# Designing a minibinder against an ArsR family regulator

The target is an ArsR family transcriptional regulator from Halobacteria.

Target sequence: MSDTAPEGFEDPFAEQRRIRELLSQETRHLIIQLILGHPAHLVSLAELDYMIPKNEAAILDQLERLRKADILDVYVHEPNASTRNLPSKFWGPTERGVEILYEHNFLRGVPIARAVYEETKKSERVMRHEGAPRPDLPQGVTDALEFDEPESETPNAR

Starting binder: EEEEEDDDDDDDDDEQEKQMRIQLIRLLMKATMFMQEHPEGDDEMVKEIVEAIKKMIRKANADAKQ

Here is the predicted structure of the unmutated complex.
């Protein structure tokens, strides 16, 4: 298995295999579902660490893999950096990520993920992160989510 | 690596609450994987699953109080 393809042609099967492998791992699956279920589709690392029974470094490693594959990206809210105990970095989908996740049926579970998110008891720290100001998703991402999500609600992207 | 420095970790971590979270996240994983594997399902099936999950969570919370 190699990601260093030397040929000059596109190989759609290589990309398809890479995406399937990327999306079939339990921690990455949970990360994606928790992000999609969040009302703003943007979550801090601490919010993910609270829900996923893995250490923070392991979660960050999986986030970076999803970012390198252009499924997720990090979005920065600079004003938070000057406020103690607030996150400034939030993980959310890219436009391409939304398209891929739709094709792989990840968006069908969003109401389930939202219900779990809403019913979970949260610590004070996690509630501070949940209430923290966060950036707007790019318009292309917001548009893709509105088209593909069954609920038609777009959290705070406007 | 580290994105920002918070003042501490999870200082109100209750072991019972942690175990409940672990069960909820496992339930989330199984339910969303089921939806991925059954594209023939419709919106009504999703609504039924959501309501069943909410009921299970609320019942578990109520039972914890005895």
């Amino acid at each position: 298995m190699s990601d260093t393809a030397p040929e000059g042609f596109e190989d759609p099967f290589a990309e398809q295999r890479r995406i399937r492998e990327l999306l079939s791992q339990e921690t990455r699956h949970l990360i994606i579902q928790l992000i999609l279920g969040h009302p703003a589709h943007l979550v801090s690392l601490a919010e993910l660490d609270y829900m996923i029974p893995k250490n923070e470094a392991a979660i960050l490693d999986q986030l970076e893999r999803l970012r390198k594959a252009d499924i997720l990206d990090v979005y920065v809210h600079e004003p938070n950096a000057s406020t103690r105990n607030l996150p400034s970095k939030f993980w959310g989908p890219t436009e391409r990520g939304v398209e891929i996740l739709y094709e792989h049926n990840f968006l069908r579970g969003v109401p389930i993920a939202r219900a779990v998110y809403e019913e979970t008891k949260k610590s004070e720290r996690v509630m501070r992160h949940e209430g923290a100001p966060r950036p707007d998703l790019p318009q292309g991402v917001t548009d893709a989510l509105e088209f593909d999500e069954p609920e038609s609600e777009t959290p705070n992207a406007r | 690596e580290e994105e920002e420095e918070d003042d501490d970790d999870d200082d109100d971590d209750d072991e019972q609450e942690k175990q409940m979270r672990i069960q909820l996240i496992r339930l989330l994983m199984k339910a969303t994987m089921f939806m991925q594997e059954h594209p023939e399902g419709d919106d009504e099936m999703v609504k039924e699953i959501v309501e069943a999950i909410k009921k299970m969570i609320r019942k578990a919370n109520a039972d914890a109080k005895q």

Every structure and outcome here comes from computational prediction, and none has been measured.

## 1. R21Y and D42N

Q: What happens when the starting binder takes R21Y in helix 2 and D42N in the following loop?

A: The design ranks worse. Binder R21 hydrogen-bonds to the side chain and backbone of target Y50. Tyrosine still lies against target Y50 and T120 but bonds to the K121 backbone instead, while binder I25 loses target L34. Position 42 only grazes target R108 either way, so R21Y is the likelier cause.

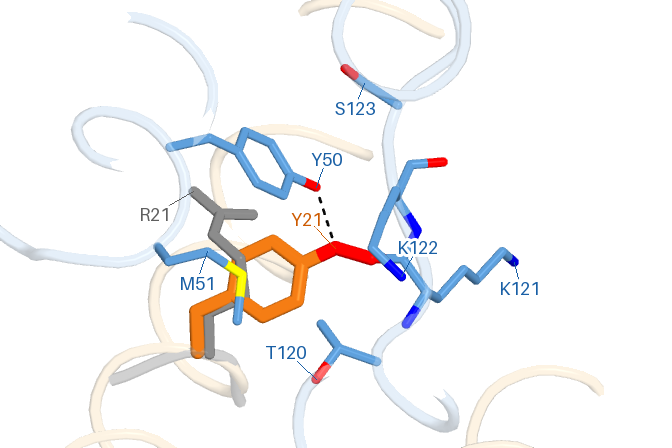
R21Y near target Y50, T120 and K121, with the old side chain gray, the new one orange and target residues blue. Dashes in these pictures mark polar contacts in a single prediction; only those that persist from model to model count as bonds in the text.

## 2. T32R

Q: How does T32R, which puts a long, charged side chain in helix 2, compare with the incumbent?

A: It ranks far lower. Binder T32 hydrogen-bonds to target H29 and nestles against Q33, G109 and I112. Arginine gives up that bond, G109 and I112, and reaches the backbone of target H104 and N105, where binder Q36 loses its own bonds. Binder L28 also loses target L34. The site seems too snug for arginine.

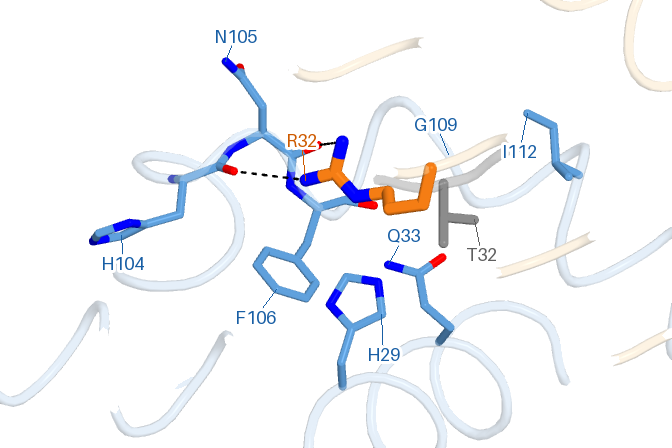
T32R among target H29, Q33, H104, N105, G109 and I112.

## 3. D6L and D7S

Q: What comes of removing negative charge near the binder's N-terminus with D6L and D7S?

A: The rank is essentially unchanged, and the incumbent stays. Leucine forfeits the salt bridge from binder D6 to target R125, while position 7 has no lasting partner before or after. Elsewhere, binder K54 gains contact with target E119.

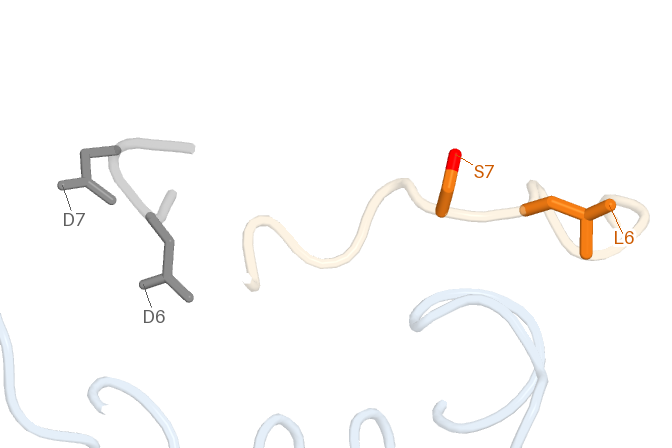
D6L and D7S, with the old binder laid onto the new pose and no target residue close enough to draw.

## 4. D6N

Q: And D6N alone, which keeps this loop residue's size but removes its charge?

A: It ranks level with the incumbent. The salt bridge to target R125 disappears again, this time with nothing gained, suggesting that it contributes little.

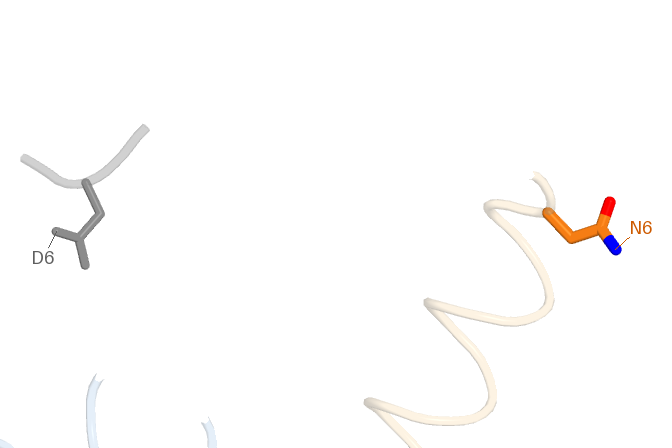
D6N, with the old binder overlaid on the new pose and the target too distant to draw.

## 5. R21N and G41E

Q: Where does a design with R21N in helix 2 and G41E in the loop land?

A: It ranks lower. The short asparagine still hydrogen-bonds to the side chain of target Y50, but no longer reaches its backbone or rests against Y50 and T120. Binder position 41 keeps its backbone bond to target R108. Lost reach at 21 is a plausible cause, although the changes are not separated.

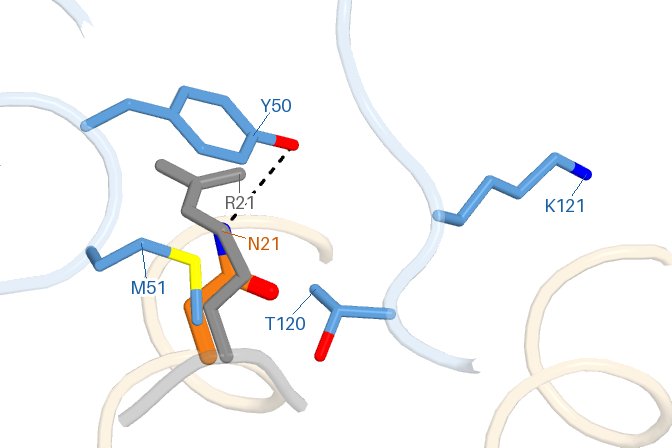
R21N beside target Y50, M51, T120 and K121.

## 6. L28I

Q: L28I exchanges one isomer for another midway along helix 2. What follows?

A: The change is predicted to impair binding. Binder L28 fills a hydrophobic patch formed by target L34, I112, A113 and V116, of which isoleucine retains only V116. Branching closer to the backbone apparently puts the same bulk in a less useful place.

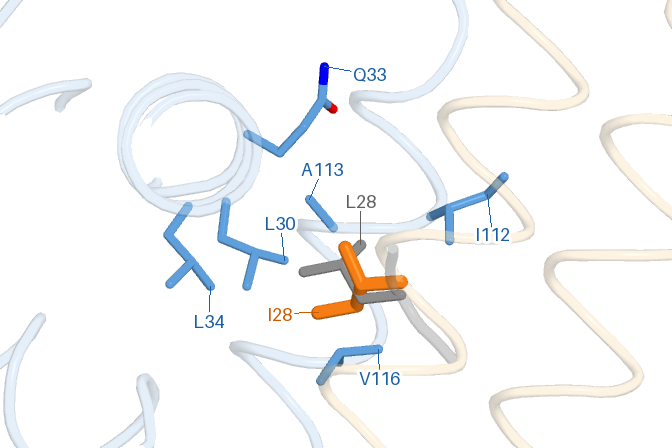
L28I facing target L34, I112, A113 and V116.

## 7. Q36T

Q: What does Q36T do near the end of helix 2?

A: The design ranks about the same and is not kept. Threonine loses glutamine's hydrogen bond to the target H104 backbone, yet still touches N105 and F106 and bonds to N105 through its own backbone. Hydrophobic contacts elsewhere show both gains and losses. The H104 bond looks dispensable.

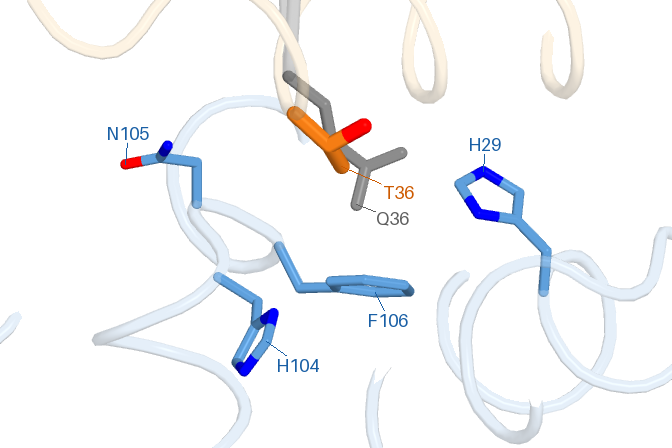
Q36T next to target H104, N105 and F106.

## 8. M33T

Q: Suppose helix 2 takes a smaller, more polar residue through M33T?

A: The rank holds steady, and the incumbent remains. Binder M33 leans on target H29, which threonine only brushes, while binder K54 picks up target E119. Methionine does not appear essential here.

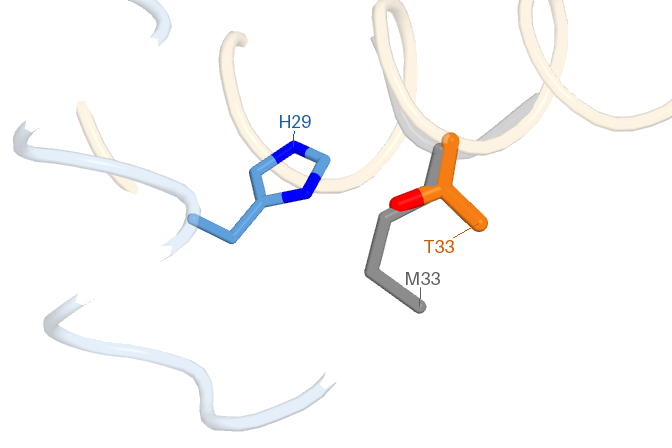
M33T alongside target H29.

## 9. I25L and M29N

Q: How do I25L and M29N, a turn apart on helix 2, fare together?

A: They rank worse. Binder I25 sits among target L30, L34, M51 and P53, whereas leucine meets only I52. The polar N29 scarcely reaches target E26 and L30, which methionine covered. Binder L28 gains target L30, but binder T32 slips away from target G109 and I112. Thinner hydrophobic packing may explain the drop, and either change could be responsible.

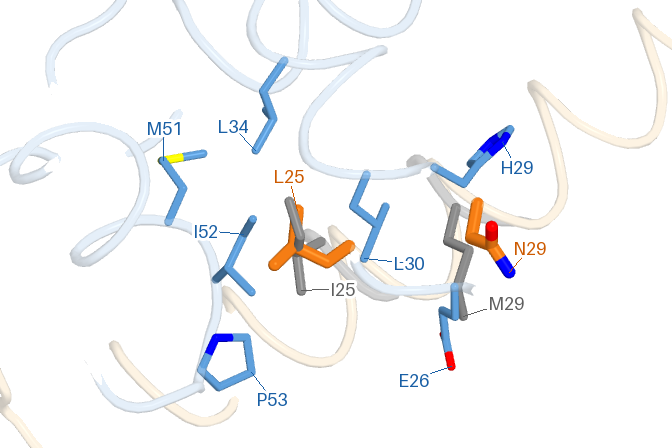
I25L and M29N with target E26, L30, L34, M51, I52 and P53.

## 10. R21Y and I49M

Q: What if R21Y is paired with I49M in helix 3?

A: This pair is predicted to impair binding. Binder Y21 now bonds to the side chain of target Y50 and the backbone of K121, but still misses the Y50 backbone. Binder position 49 keeps target I112. Elsewhere, binder I25 and T32 lose some packing, and binder D43 approaches the like-charged target E151. Every replacement of R21 has lost the Y50 backbone bond, which suggests it matters, though none was tested alone.

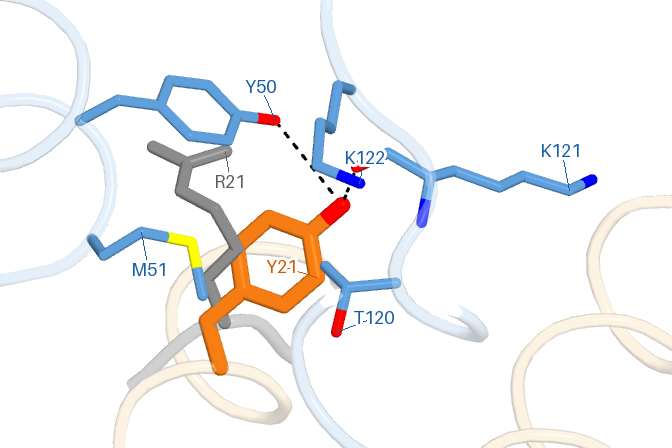
R21Y close to target Y50, M51, T120 and K121.

## 11. D12K

Q: Does reversing a charge with D12K, in the loop before helix 2, move the ranking?

A: The design ranks much the same and is set aside. Neither side chain holds a persistent contact with the target, so the charge probably has little to act on.

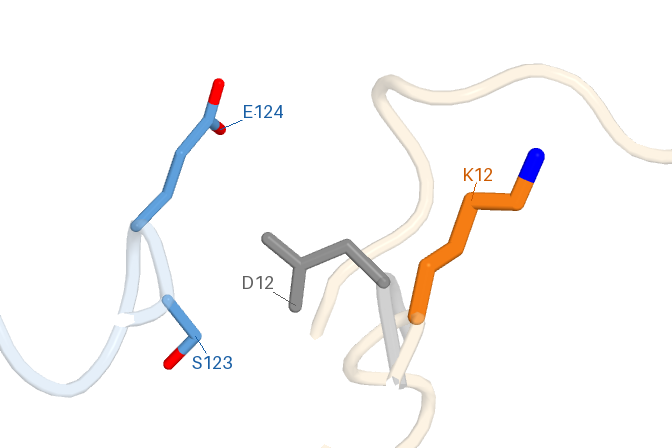
D12K in the vicinity of target S123 and E124.

## 12. T32I

Q: T32I keeps threonine's branching but replaces its hydroxyl with an ethyl group. How does it rank?

A: It ranks far worse. Isoleucine touches target H29 and Q33, but cannot make the hydrogen bond to H29 and loses G109 and I112. As with T32R, binder L28 loses target L34, and binder Q36 loses its bonds to target H104 and N105. Together, these designs suggest that a small hydrogen-bonding residue here helps seat much of helix 2.

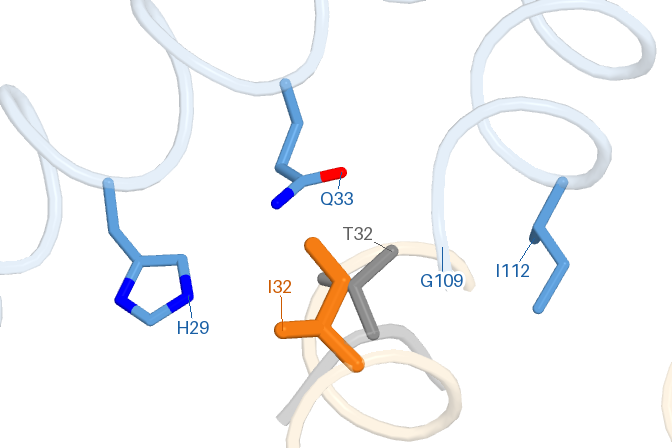
T32I amid target H29, Q33, G109 and I112.

## 13. E3F

Q: What about an aromatic ring in the binder's N-terminal tail, through E3F?

A: The ranking hardly moves, so the starting binder remains the incumbent. Neither glutamate nor phenylalanine settles against the target.

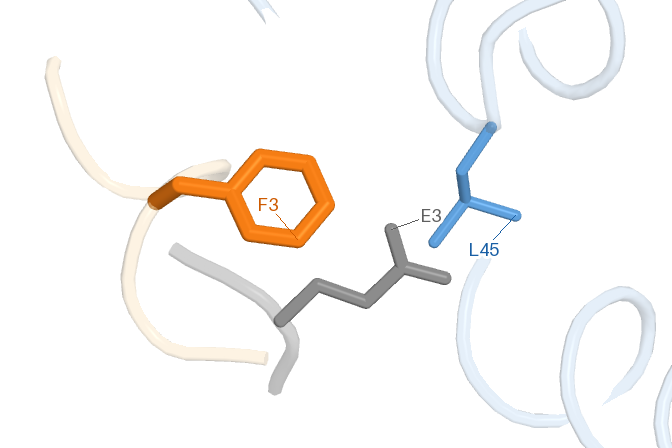
E3F and target L45, with the old binder superimposed on the new pose.

## 14. M35V

Q: What is the effect of M35V, late in helix 2?

A: It ranks better and becomes the incumbent. Binder M35 rests against target R108, and valine keeps that contact while adding I112. A compact, branched side chain may fit this spot more closely than flexible methionine does.

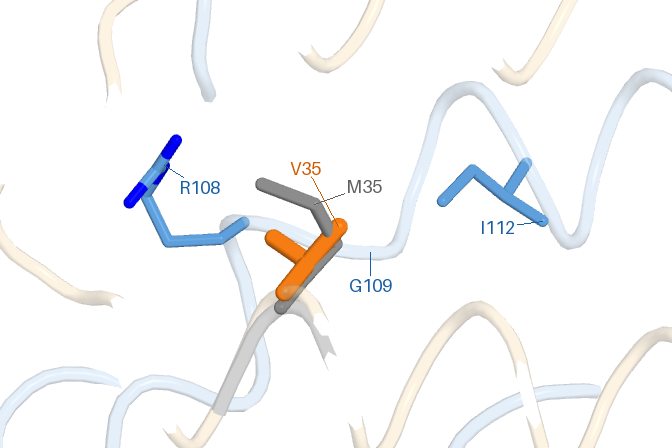
M35V by target R108, G109 and I112.

## 15. D8N and P39Y

Q: With V35 in place, what do D8N in helix 1 and P39Y in the loop after helix 2 bring?

A: The design ranks lower. Position 8 does not engage the target in either form. In the incumbent, the backbones of binder P39 and G41 hydrogen-bond to target R108. Tyrosine lies against R108, but those bonds vanish. Replacing the rigid proline may reshape the loop, although a role for D8N cannot be excluded.

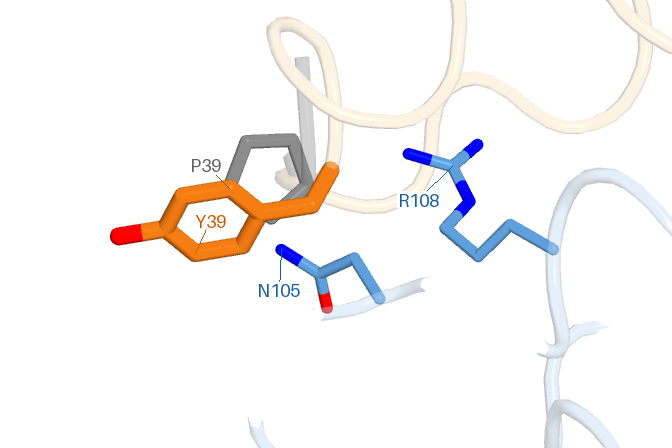
P39Y near target N105 and R108.

## 16. E4M

Q: Back in the tail, how does E4M compare?

A: It ranks on a par with the incumbent and is dropped. Like the glutamate it replaces, methionine finds no stable partner on the target.

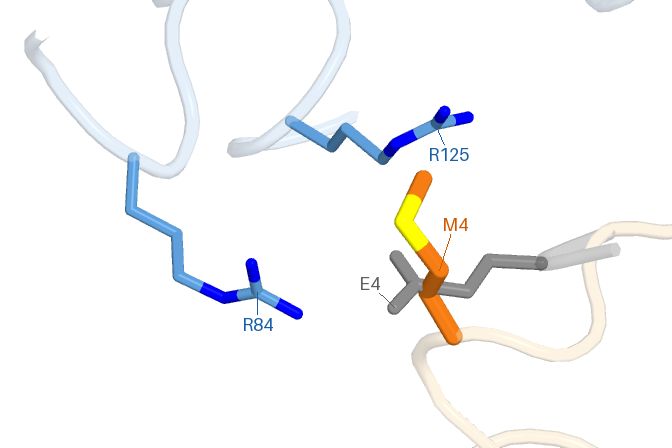
E4M with target R84 and R125.

## 17. G41V

Q: What happens when G41V adds a side chain to the loop between helices 2 and 3?

A: The change is predicted to improve binding, and it joins M35V in the incumbent. The contacts do not explain why. Position 41 keeps its backbone bond to target R108, while binder P39 loses its own and binder L28 loses target I112. Valine might restrain the loop, but that is conjecture.

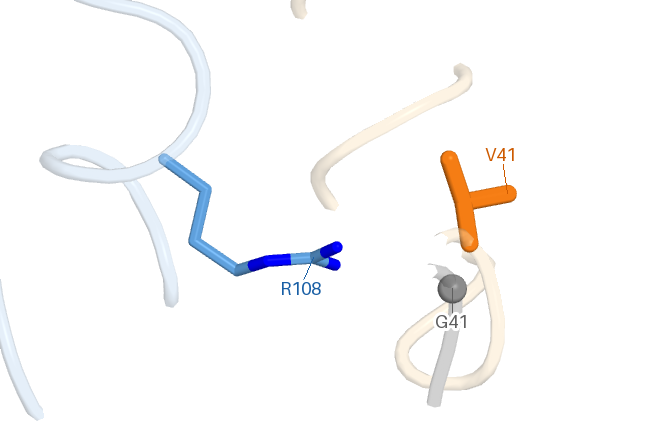
G41V beside target R108.

## 18. I57W

Q: How does the incumbent respond to a larger residue in helix 3, through I57W?

A: The rank is about equal, so I57 stays. Isoleucine touches target V116 and E119, whereas tryptophan keeps only E119, and binder N61 loses its bond to that residue's backbone. The extra bulk seems tolerated but finds nothing new.

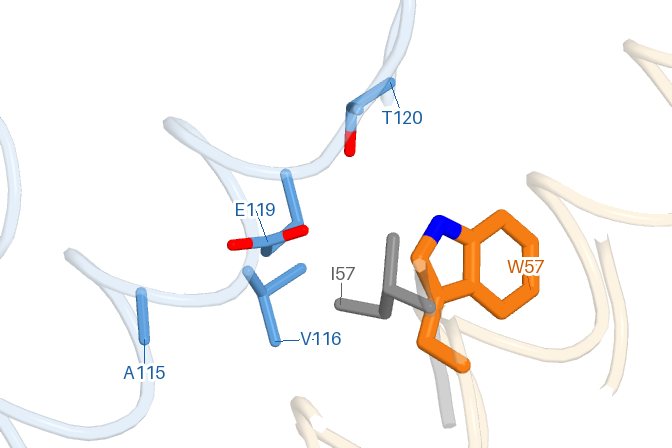
I57W opposite target A115, V116, E119 and T120.

## 19. I25M and M33V

Q: What results from combining I25M and M33V in helix 2?

A: The design ranks higher, and both changes are kept. Unlike the earlier leucine, binder M25 retains target L30, L34, M51 and P53. Binder L24 gains target T120, and binder L28 gains target L30 and L34, although binder M29 loses L30. Binder V33 only skims target H29, as threonine did without benefit. Flexible M25 may therefore be letting the helix settle more closely, but neither change is tested alone.

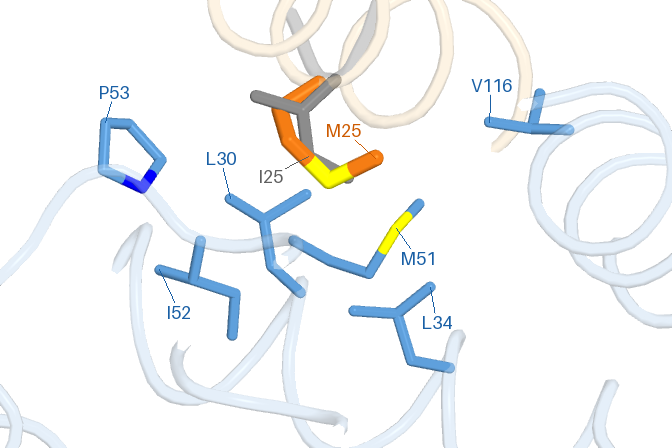
I25M surrounded by target L30, L34, M51, I52, P53 and V116.

## The resulting binder

The best design carries I25M, M33V, M35V and G41V. It ranks far better than the start, and its interface is predicted with confidence.

Final binder: EEEEEDDDDDDDDDEQEKQMRIQLMRLLMKATVFVQEHPEVDDEMVKEIVEAIKKMIRKANADAKQ

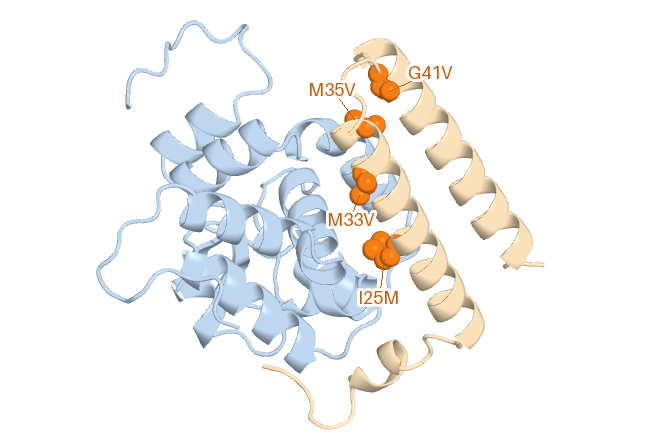
The whole final complex, with the target pale blue, the binder pale orange and side chains that differ from the start as orange spheres.

## What this target wants from a binder

The predictions favor an interface built on binder helix 2. Position 25 needs a hydrophobic side chain that spans target L30, L34, M51 and P53, as methionine and isoleucine do. Position 28 favors leucine for the patch around target L34, A113 and V116. Position 32 is the most sensitive tested and favors threonine, which bonds to target H29 while fitting beside G109 and I112. At 21, paired changes point to arginine and its reach to the target Y50 backbone.

Around target R108, the models favor valine at binder positions 35 and 41, with a loop backbone placed to accept hydrogen bonds. Helix 3, less thoroughly probed, lays hydrophobic V46, I49, V50 and I57 along target P111, I112 and V116, while binder R58 forms a salt bridge with target E119.

The predictions argue against bulky residues at 32 and isoleucine at 28. Less directly, they discourage replacing binder R21, putting tyrosine at 39, or combining L25 with N29. Changes confined to the binder's acidic N-terminal stretch make little predicted difference.